# Side-chain choices in a minibinder against a KilA-N domain-containing protein

A helical surface that mixes hydrocarbon with polar groups poses a chemical problem. A binder must cover its leucines, isoleucines and valines while finding partners for any polar atoms that it takes out of water. The target here, a bacterial KilA-N domain-containing protein, presents such a surface to a helical minibinder of 82 residues. All structures and outcomes below are computed, not measured in an experiment.

Target sequence: MVYADEADLLNVALFGLTAKEWRQNNPDKSGNLRDYATLEQLVVLSNMESINALLIKQGLPQSDRLVQLNRVAITQMKSLVENKNIKQLK

Starting binder: MYTKEDLLDLIKNHKKHIKVVKKRDPELYDQMIEFLDAIEKLAKNEKATLKDLEKFKKKYPDLVKVFSTMYNIFYQILKANQ

Folding the sequences together gives this model.
Amino acid sequence: MVYADEADLLNVALFGLTAKEWRQNNPDKSGNLRDYATLEQLVVLSNMESINALLIKQGLPQSDRLVQLNRVAITQMKSLVENKNIKQLK
Amino acid sequence: MYTKEDLLDLIKNHKKHIKVVKKRDPELYDQMIEFLDAIEKLAKNEKATLKDLEKFKKKYPDLVKVFSTMYNIFYQILKANQ
């Protein structure tokens, strides 16, 4: 599967949905998928965006980048959940 | 294996992408920027050692977990230079 939008690659890696799939499930909600993301999910997403840029530079095809980004998402969400929430990083 | 240039690019891009946090939690955003500025300064120091990076981790133990990929890349670069 090839995603035309790098944002959807990251949406699938973290949330399991494309923007279109989210809209289909939420036809009456204003805003977009990321507007409803938690703070922890936004932090992980920002990490994934930066890592994706590095993987593109390394020449990885989208399918390989999806696998690695999903692994990053799982690992980092687990770390943030085990620390209860991100505000306790102080 | 990643280069020092790759690490510096990752840090620079990360500063751009965390701006989404600023509206939701400006205090956390400031802490994340402080971390990114500090690790960038250490990455630009050509004399930085694994001991320096381990000391950095002790100063920012929770943020290293948040930015673990960046930390691990830096660690591997310094380990290869030993």

Each step makes one mutation in the binder and compares the result with the running best, which at first is the starting design.

## Step 1: D25V

With D25V, computed binding goes down. Binder D25 sits in a loop and rests against target L39, as does the valine. Nearby, binder E27 picks up target L89 while binder D62 lets go of it. These contacts do not explain the loss, but they show that a hydrophobic neighbor is not reason enough to install a hydrophobic residue.

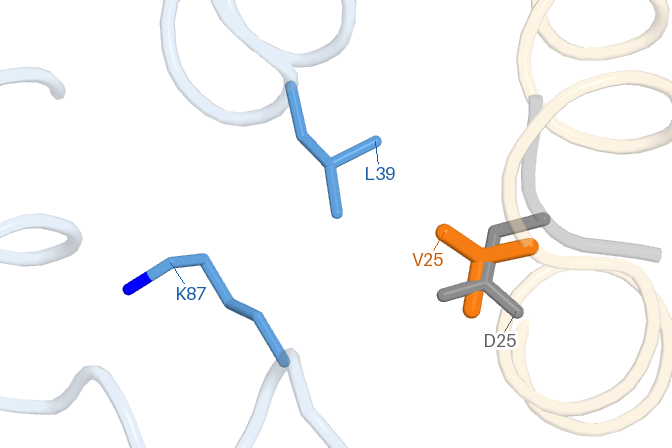
Binder D25V near target L39 and K87, with the old side chain gray, the new one orange and the target's residues blue. These views use one predicted model apiece and draw its polar contacts as dashes; the text goes by what most predictions agree on, which may be fewer bonds.

## Step 2: L10S

The calculation disfavors L10S. In the binder's first helix, L10 packs against target S50 and I51, whereas serine reaches only target L54. Binder D6 also leaves L54, and binder H17 loses its hydrogen bond to target E49. A small, polar side chain probably covers this largely nonpolar patch too poorly.

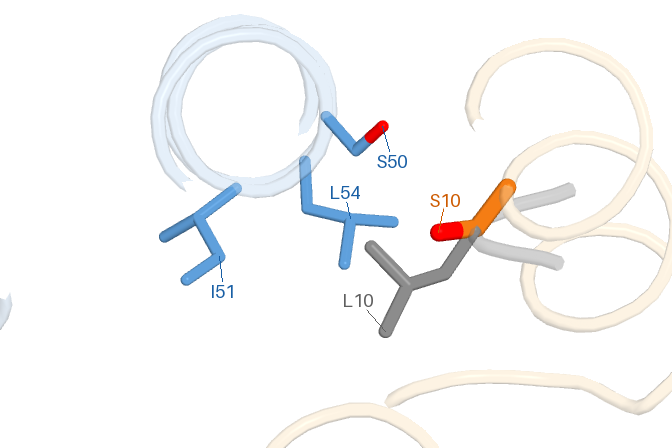
Binder L10S with target S50, I51 and L54.

## Step 3: H14R

H14R sends computed binding sharply down. Binder H14, a turn further along that helix, lies against target N47 and S50, bonding to N47 through its side chain and to S50 through its backbone. With arginine, the binder cannot be placed reliably, so there are no new contacts to compare. A compact ring may fit where a long, charged chain cannot.

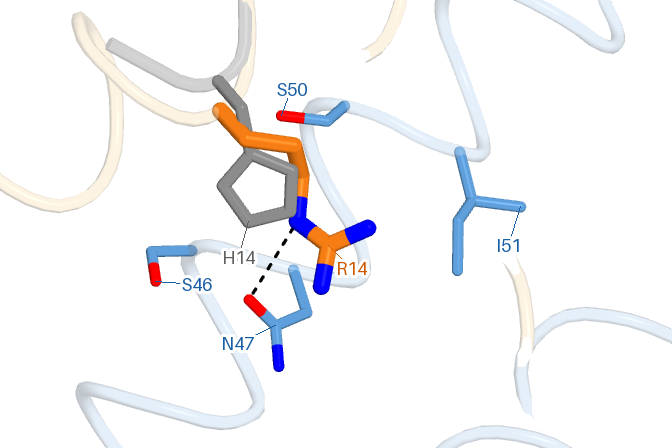
Binder H14R with target S46, N47, S50 and I51.

## Step 4: R24F

R24F is strongly disfavored by the calculation. From the end of the binder's first helix, R24 hydrogen-bonds to the backbone of target R34, D35 and A37 and leans on target L42. The phenylalanine variant yields no trustworthy arrangement of the complex. Its ring has no hydrogen-bond donor to offer backbone carbonyls, a likely cause of the drop.

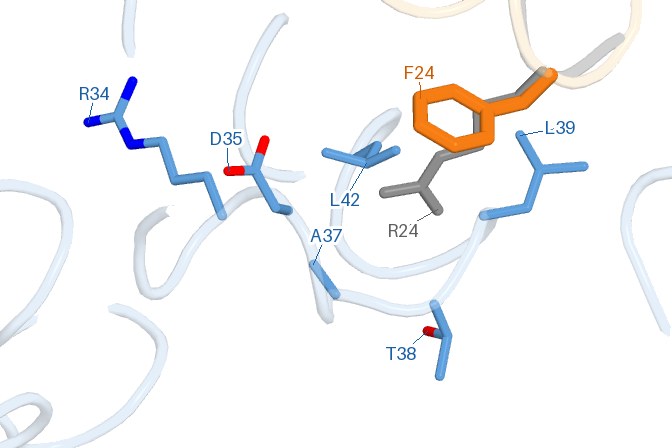
Binder R24F with target R34, D35, A37 and L42.

## Step 5: L10F

Computed binding goes up with L10F. Phenylalanine keeps the leucine's contacts with target S50 and I51 and extends to target L54, which binder D6 vacates. Binder Y2 gains a hydrogen bond to target Q58, and binder H14 exchanges its backbone bond with S50 for packing on target S46 and a bond to that residue's backbone.

Taken with the serine result, this suggests that position 10 rewards broad hydrophobic coverage. The L10F design becomes the running best.

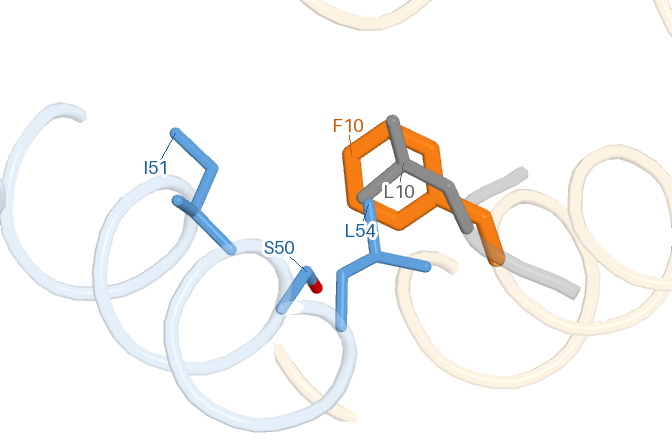
Binder L10F with target S50, I51 and L54.

## Step 6: R24E

Under R24E, computed binding falls steeply. Glutamate still touches target L42, but the arginine's hydrogen bonds to the backbone of target R34, D35 and A37 disappear. A carboxylate accepts hydrogen bonds, just as carbonyl oxygens do, so the two are probably mismatched.

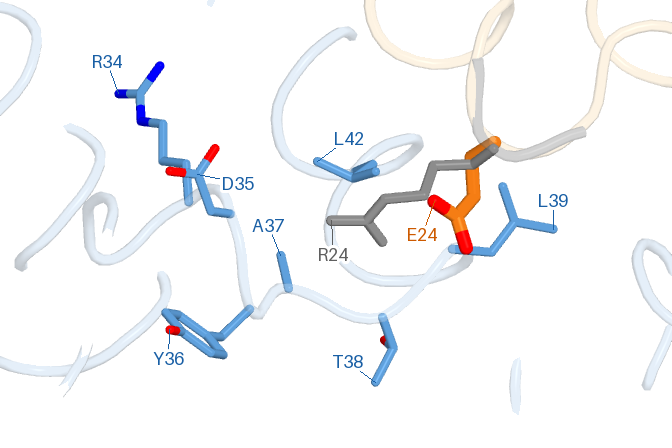
Binder R24E with target R34, D35, A37 and L42.

## Step 7: M32H

M32H is disfavored by the calculation. Methionine in the binder's second helix packs against target V43, which histidine only grazes. Binder H17 shifts its hydrogen bonding from target E49 to S50, binder D25 pairs with target K87, and binder L28 leaves target L89. Flexible, nonpolar methionine seems a better cover for valine than a rigid, polar ring.

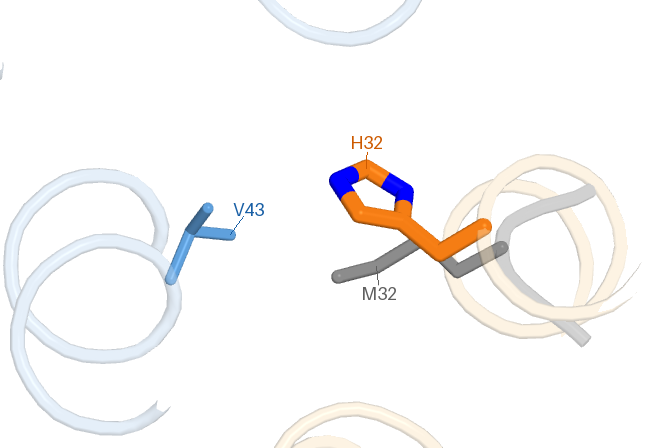
Binder M32H with target V43.

## Step 8: N13T

N13T leaves computed binding about level. Binder N13, in the first helix, only brushes target S50, and threonine does the same. Binder H17 again switches its hydrogen bond from target E49 to S50, and binder L28 slips off target L89. Both changes also accompany M32H, so they seem unlikely to explain that earlier loss by themselves. The running best keeps N13.

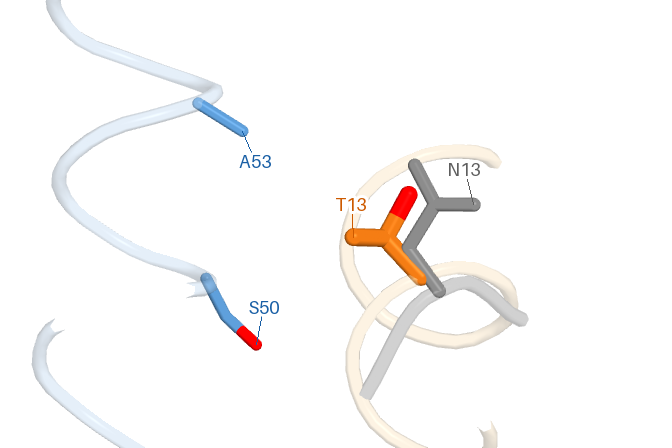
Binder N13T with target S50 and A53.

## Step 9: D25R

The calculation strongly disfavors D25R. The binder's aspartate lies on target L39, but with arginine the model finds no dependable placement. Target K87 and K90 are nearby and could repel a positive charge. Valine and arginine both remove the acid, so a preference for negative charge would fit both losses, although this remains an inference.

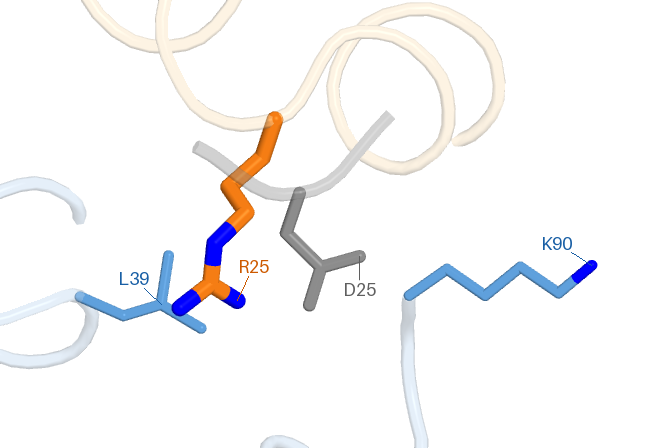
Binder D25R with target L39 and K90.

## Step 10: R24Y

Computed binding goes far down with R24Y. Tyrosine retains the packing on target L42 but makes none of the arginine's bonds to the target backbone. Its hydroxyl can donate a hydrogen bond, yet a lone donor on a stiff ring is apparently no substitute for a guanidinium group on a flexible chain.

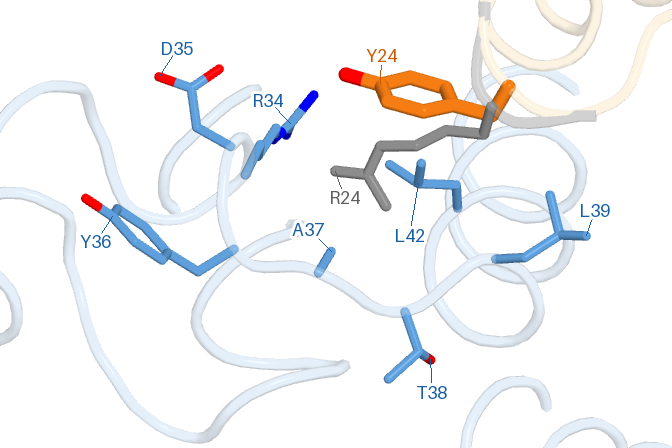
Binder R24Y with target R34, D35, A37 and L42.

## Step 11: E27D

E27D makes no clear difference to computed binding. Binder E27, in the second helix, has only a glancing contact with target K90, and the shorter aspartate has no persistent contact at all. The charge is preserved and the lost contact probably contributes little. The mutation is not carried forward.

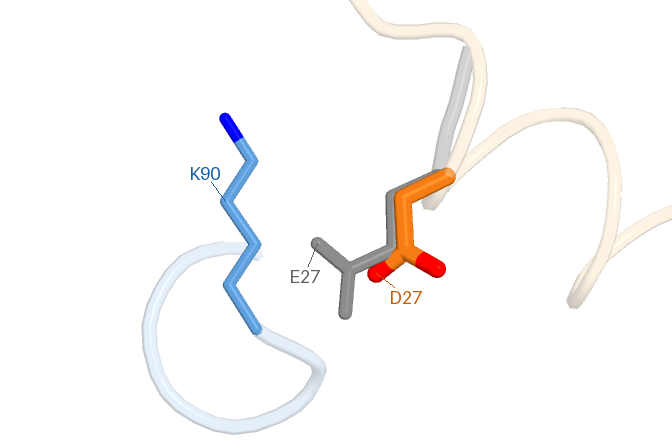
Binder E27D with target K90.

## Step 12: V66W

With V66W, computed binding drops. Binder V66, in the fourth helix, hydrogen-bonds through its backbone to target N47. Tryptophan preserves that bond and adds packing on target V43, L80, I86 and L89, while binder F67 comes to rest on N47.

The contacts alone would suggest a gain and do not explain the result. The bulky indole may crowd the space between the two proteins.

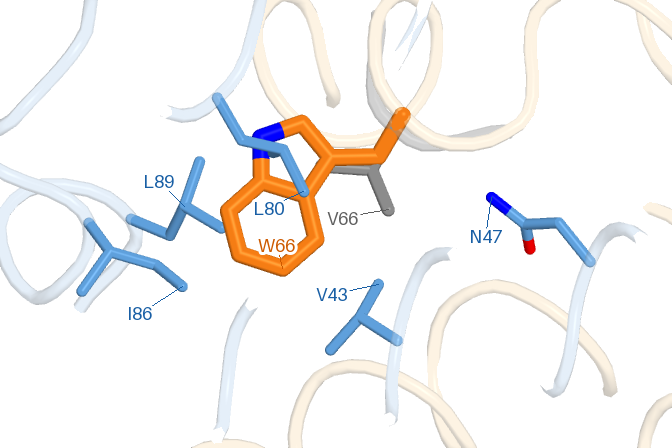
Binder V66W with target V43, N47, L80, I86 and L89.

## Step 13: R24L

R24L is heavily disfavored by the calculation. Leucine packs on target L39 as well as L42, but it cannot bond to the target backbone as arginine does, and binder L28 loses target L89. The added hydrophobic contact seems to be poor payment for the missing hydrogen bonds.

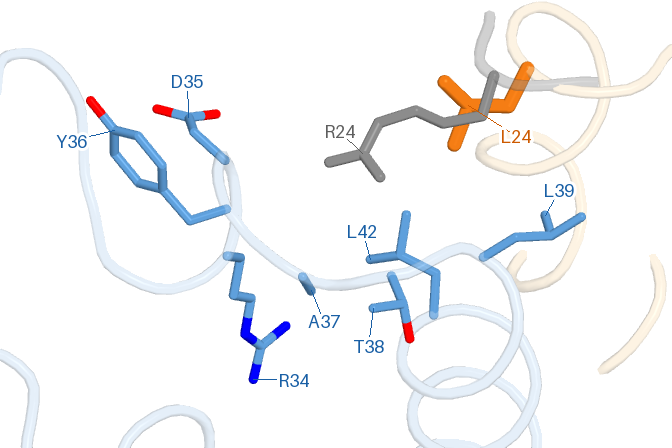
Binder R24L with target R34, D35, A37, L39 and L42.

## Step 14: R24K

R24K brings computed binding sharply down. Lysine keeps the positive charge, packs on target L39 and L42, and bonds to the backbone of target A37, while binder V21 gains contact with target V43. The bonds to target R34 and D35, however, are gone.

Charge alone therefore appears insufficient. Every replacement so far fits the idea that this site needs the flat guanidinium group, whose spread of donors can bridge neighboring carbonyls.

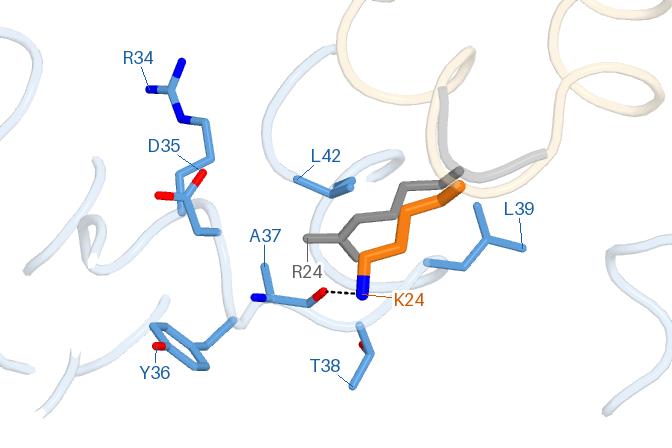
Binder R24K with target R34, D35, A37, L39 and L42.

## Step 15: T69Y

The calculation favors T69Y. Threonine in the binder's fifth helix packs on target I51, and tyrosine holds that contact while reaching target V72. Binder K65 also settles against target N85, although binder Y2 loses its hydrogen bond to target Q58.

The ring probably helps by covering more of the hydrophobic patch that binder F10 already touches. T69Y joins L10F in the running best.

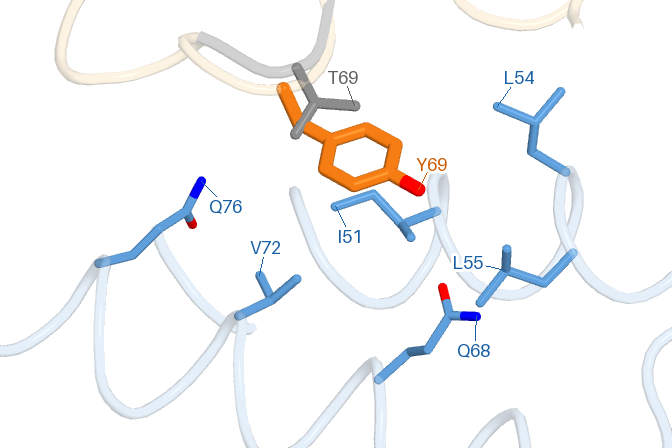
Binder T69Y with target I51, L54, L55, Q68, V72 and Q76.

## Step 16: D62S

Computed binding holds roughly steady with D62S. Binder D62, in the fourth helix, rests on target L89, and serine keeps this contact while bonding to the backbone of target Q88. Binder V20, L28 and Q31 gain packing on target L42, I86 and K90, respectively. In exchange, binder D25 loses a salt bridge with K90, and Q31 loses its bond to the L89 backbone. Gains and losses may cancel, and the running best retains D62.

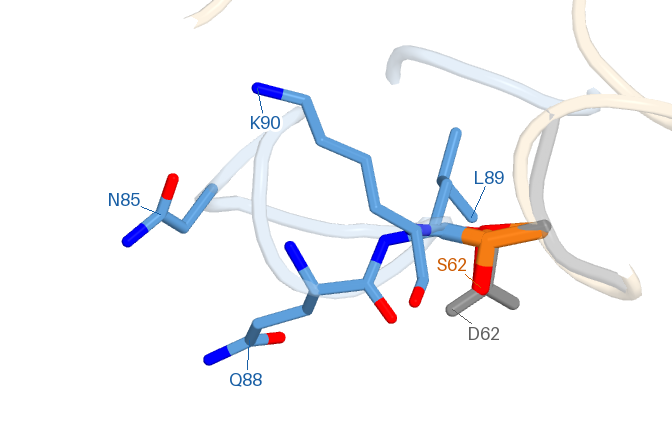
Binder D62S with target N85, Q88, L89 and K90.

## Step 17: D62G

D62G is neither favored nor disfavored by the calculation. Without a side chain, the position has only a faint contact with target L89. As with serine, binder L28 gains target I86, while binder D25 and Q31 lose their polar links to the target. The aspartate stays, though it appears to contribute little overall.

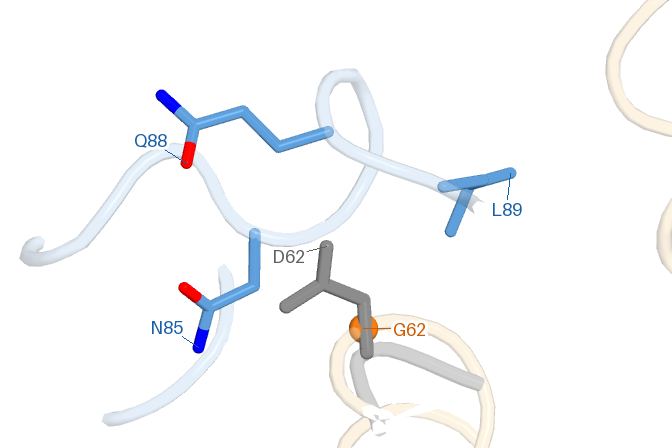
Binder D62G with target N85, Q88 and L89.

## Step 18: N13Q

After N13Q, computed binding is essentially unchanged. In the running best, binder N13 skims target S50 and A53. Glutamine skims only S50, and binder H17 gains a hydrogen bond to that serine. As with threonine, the side chain seems too loosely engaged to matter, and the mutation is not kept.

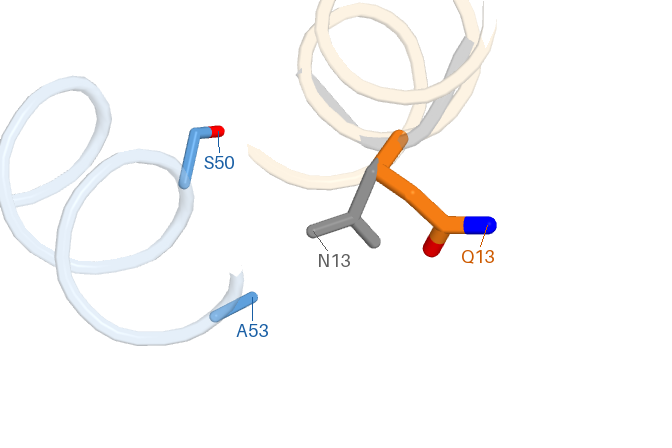
Binder N13Q with target S50 and A53.

## The design with L10F and T69Y

The best design overall carries L10F and T69Y. Its computed binding is far above that of the start, and its interface is predicted with confidence.

Final binder: MYTKEDLLDFIKNHKKHIKVVKKRDPELYDQMIEFLDAIEKLAKNEKATLKDLEKFKKKYPDLVKVFSYMYNIFYQILKANQ

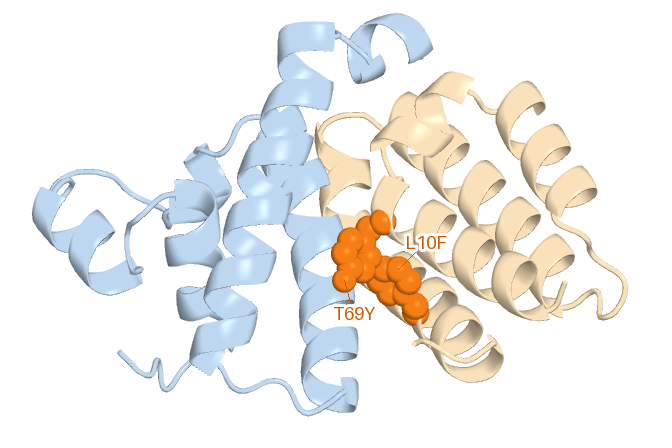
The whole final complex, with the target pale blue, the binder pale orange and the side chains at L10F and T69Y as orange spheres.

## What the target wants from a binder

The predictions favor aromatic coverage of the target's patch around I51: phenylalanine at binder position 10, reaching target L54, and tyrosine at position 69, reaching target V72. They also favor methionine over histidine at position 32, against target V43.

The polar preferences are narrow. Binder position 24 wants arginine to bond to the target backbone around D35 and A37, and even lysine is a poor stand-in. Histidine suits position 14, against target S46, N47 and S50. Aspartate suits position 25, where it lies on target L39 and, in the final model, pairs with target K90. Binder D6 and D9 form salt bridges with target K57, though their importance is untested. Positions 13, 27 and 62 tolerate the substitutions tried.

The calculations argue against replacing binder R24, putting arginine at 14 or 25, putting valine at 25, shrinking position 10 to serine, or enlarging V66 to tryptophan. They favor added bulk beside target I51, but extra contacts elsewhere are no guarantee of stronger predicted binding.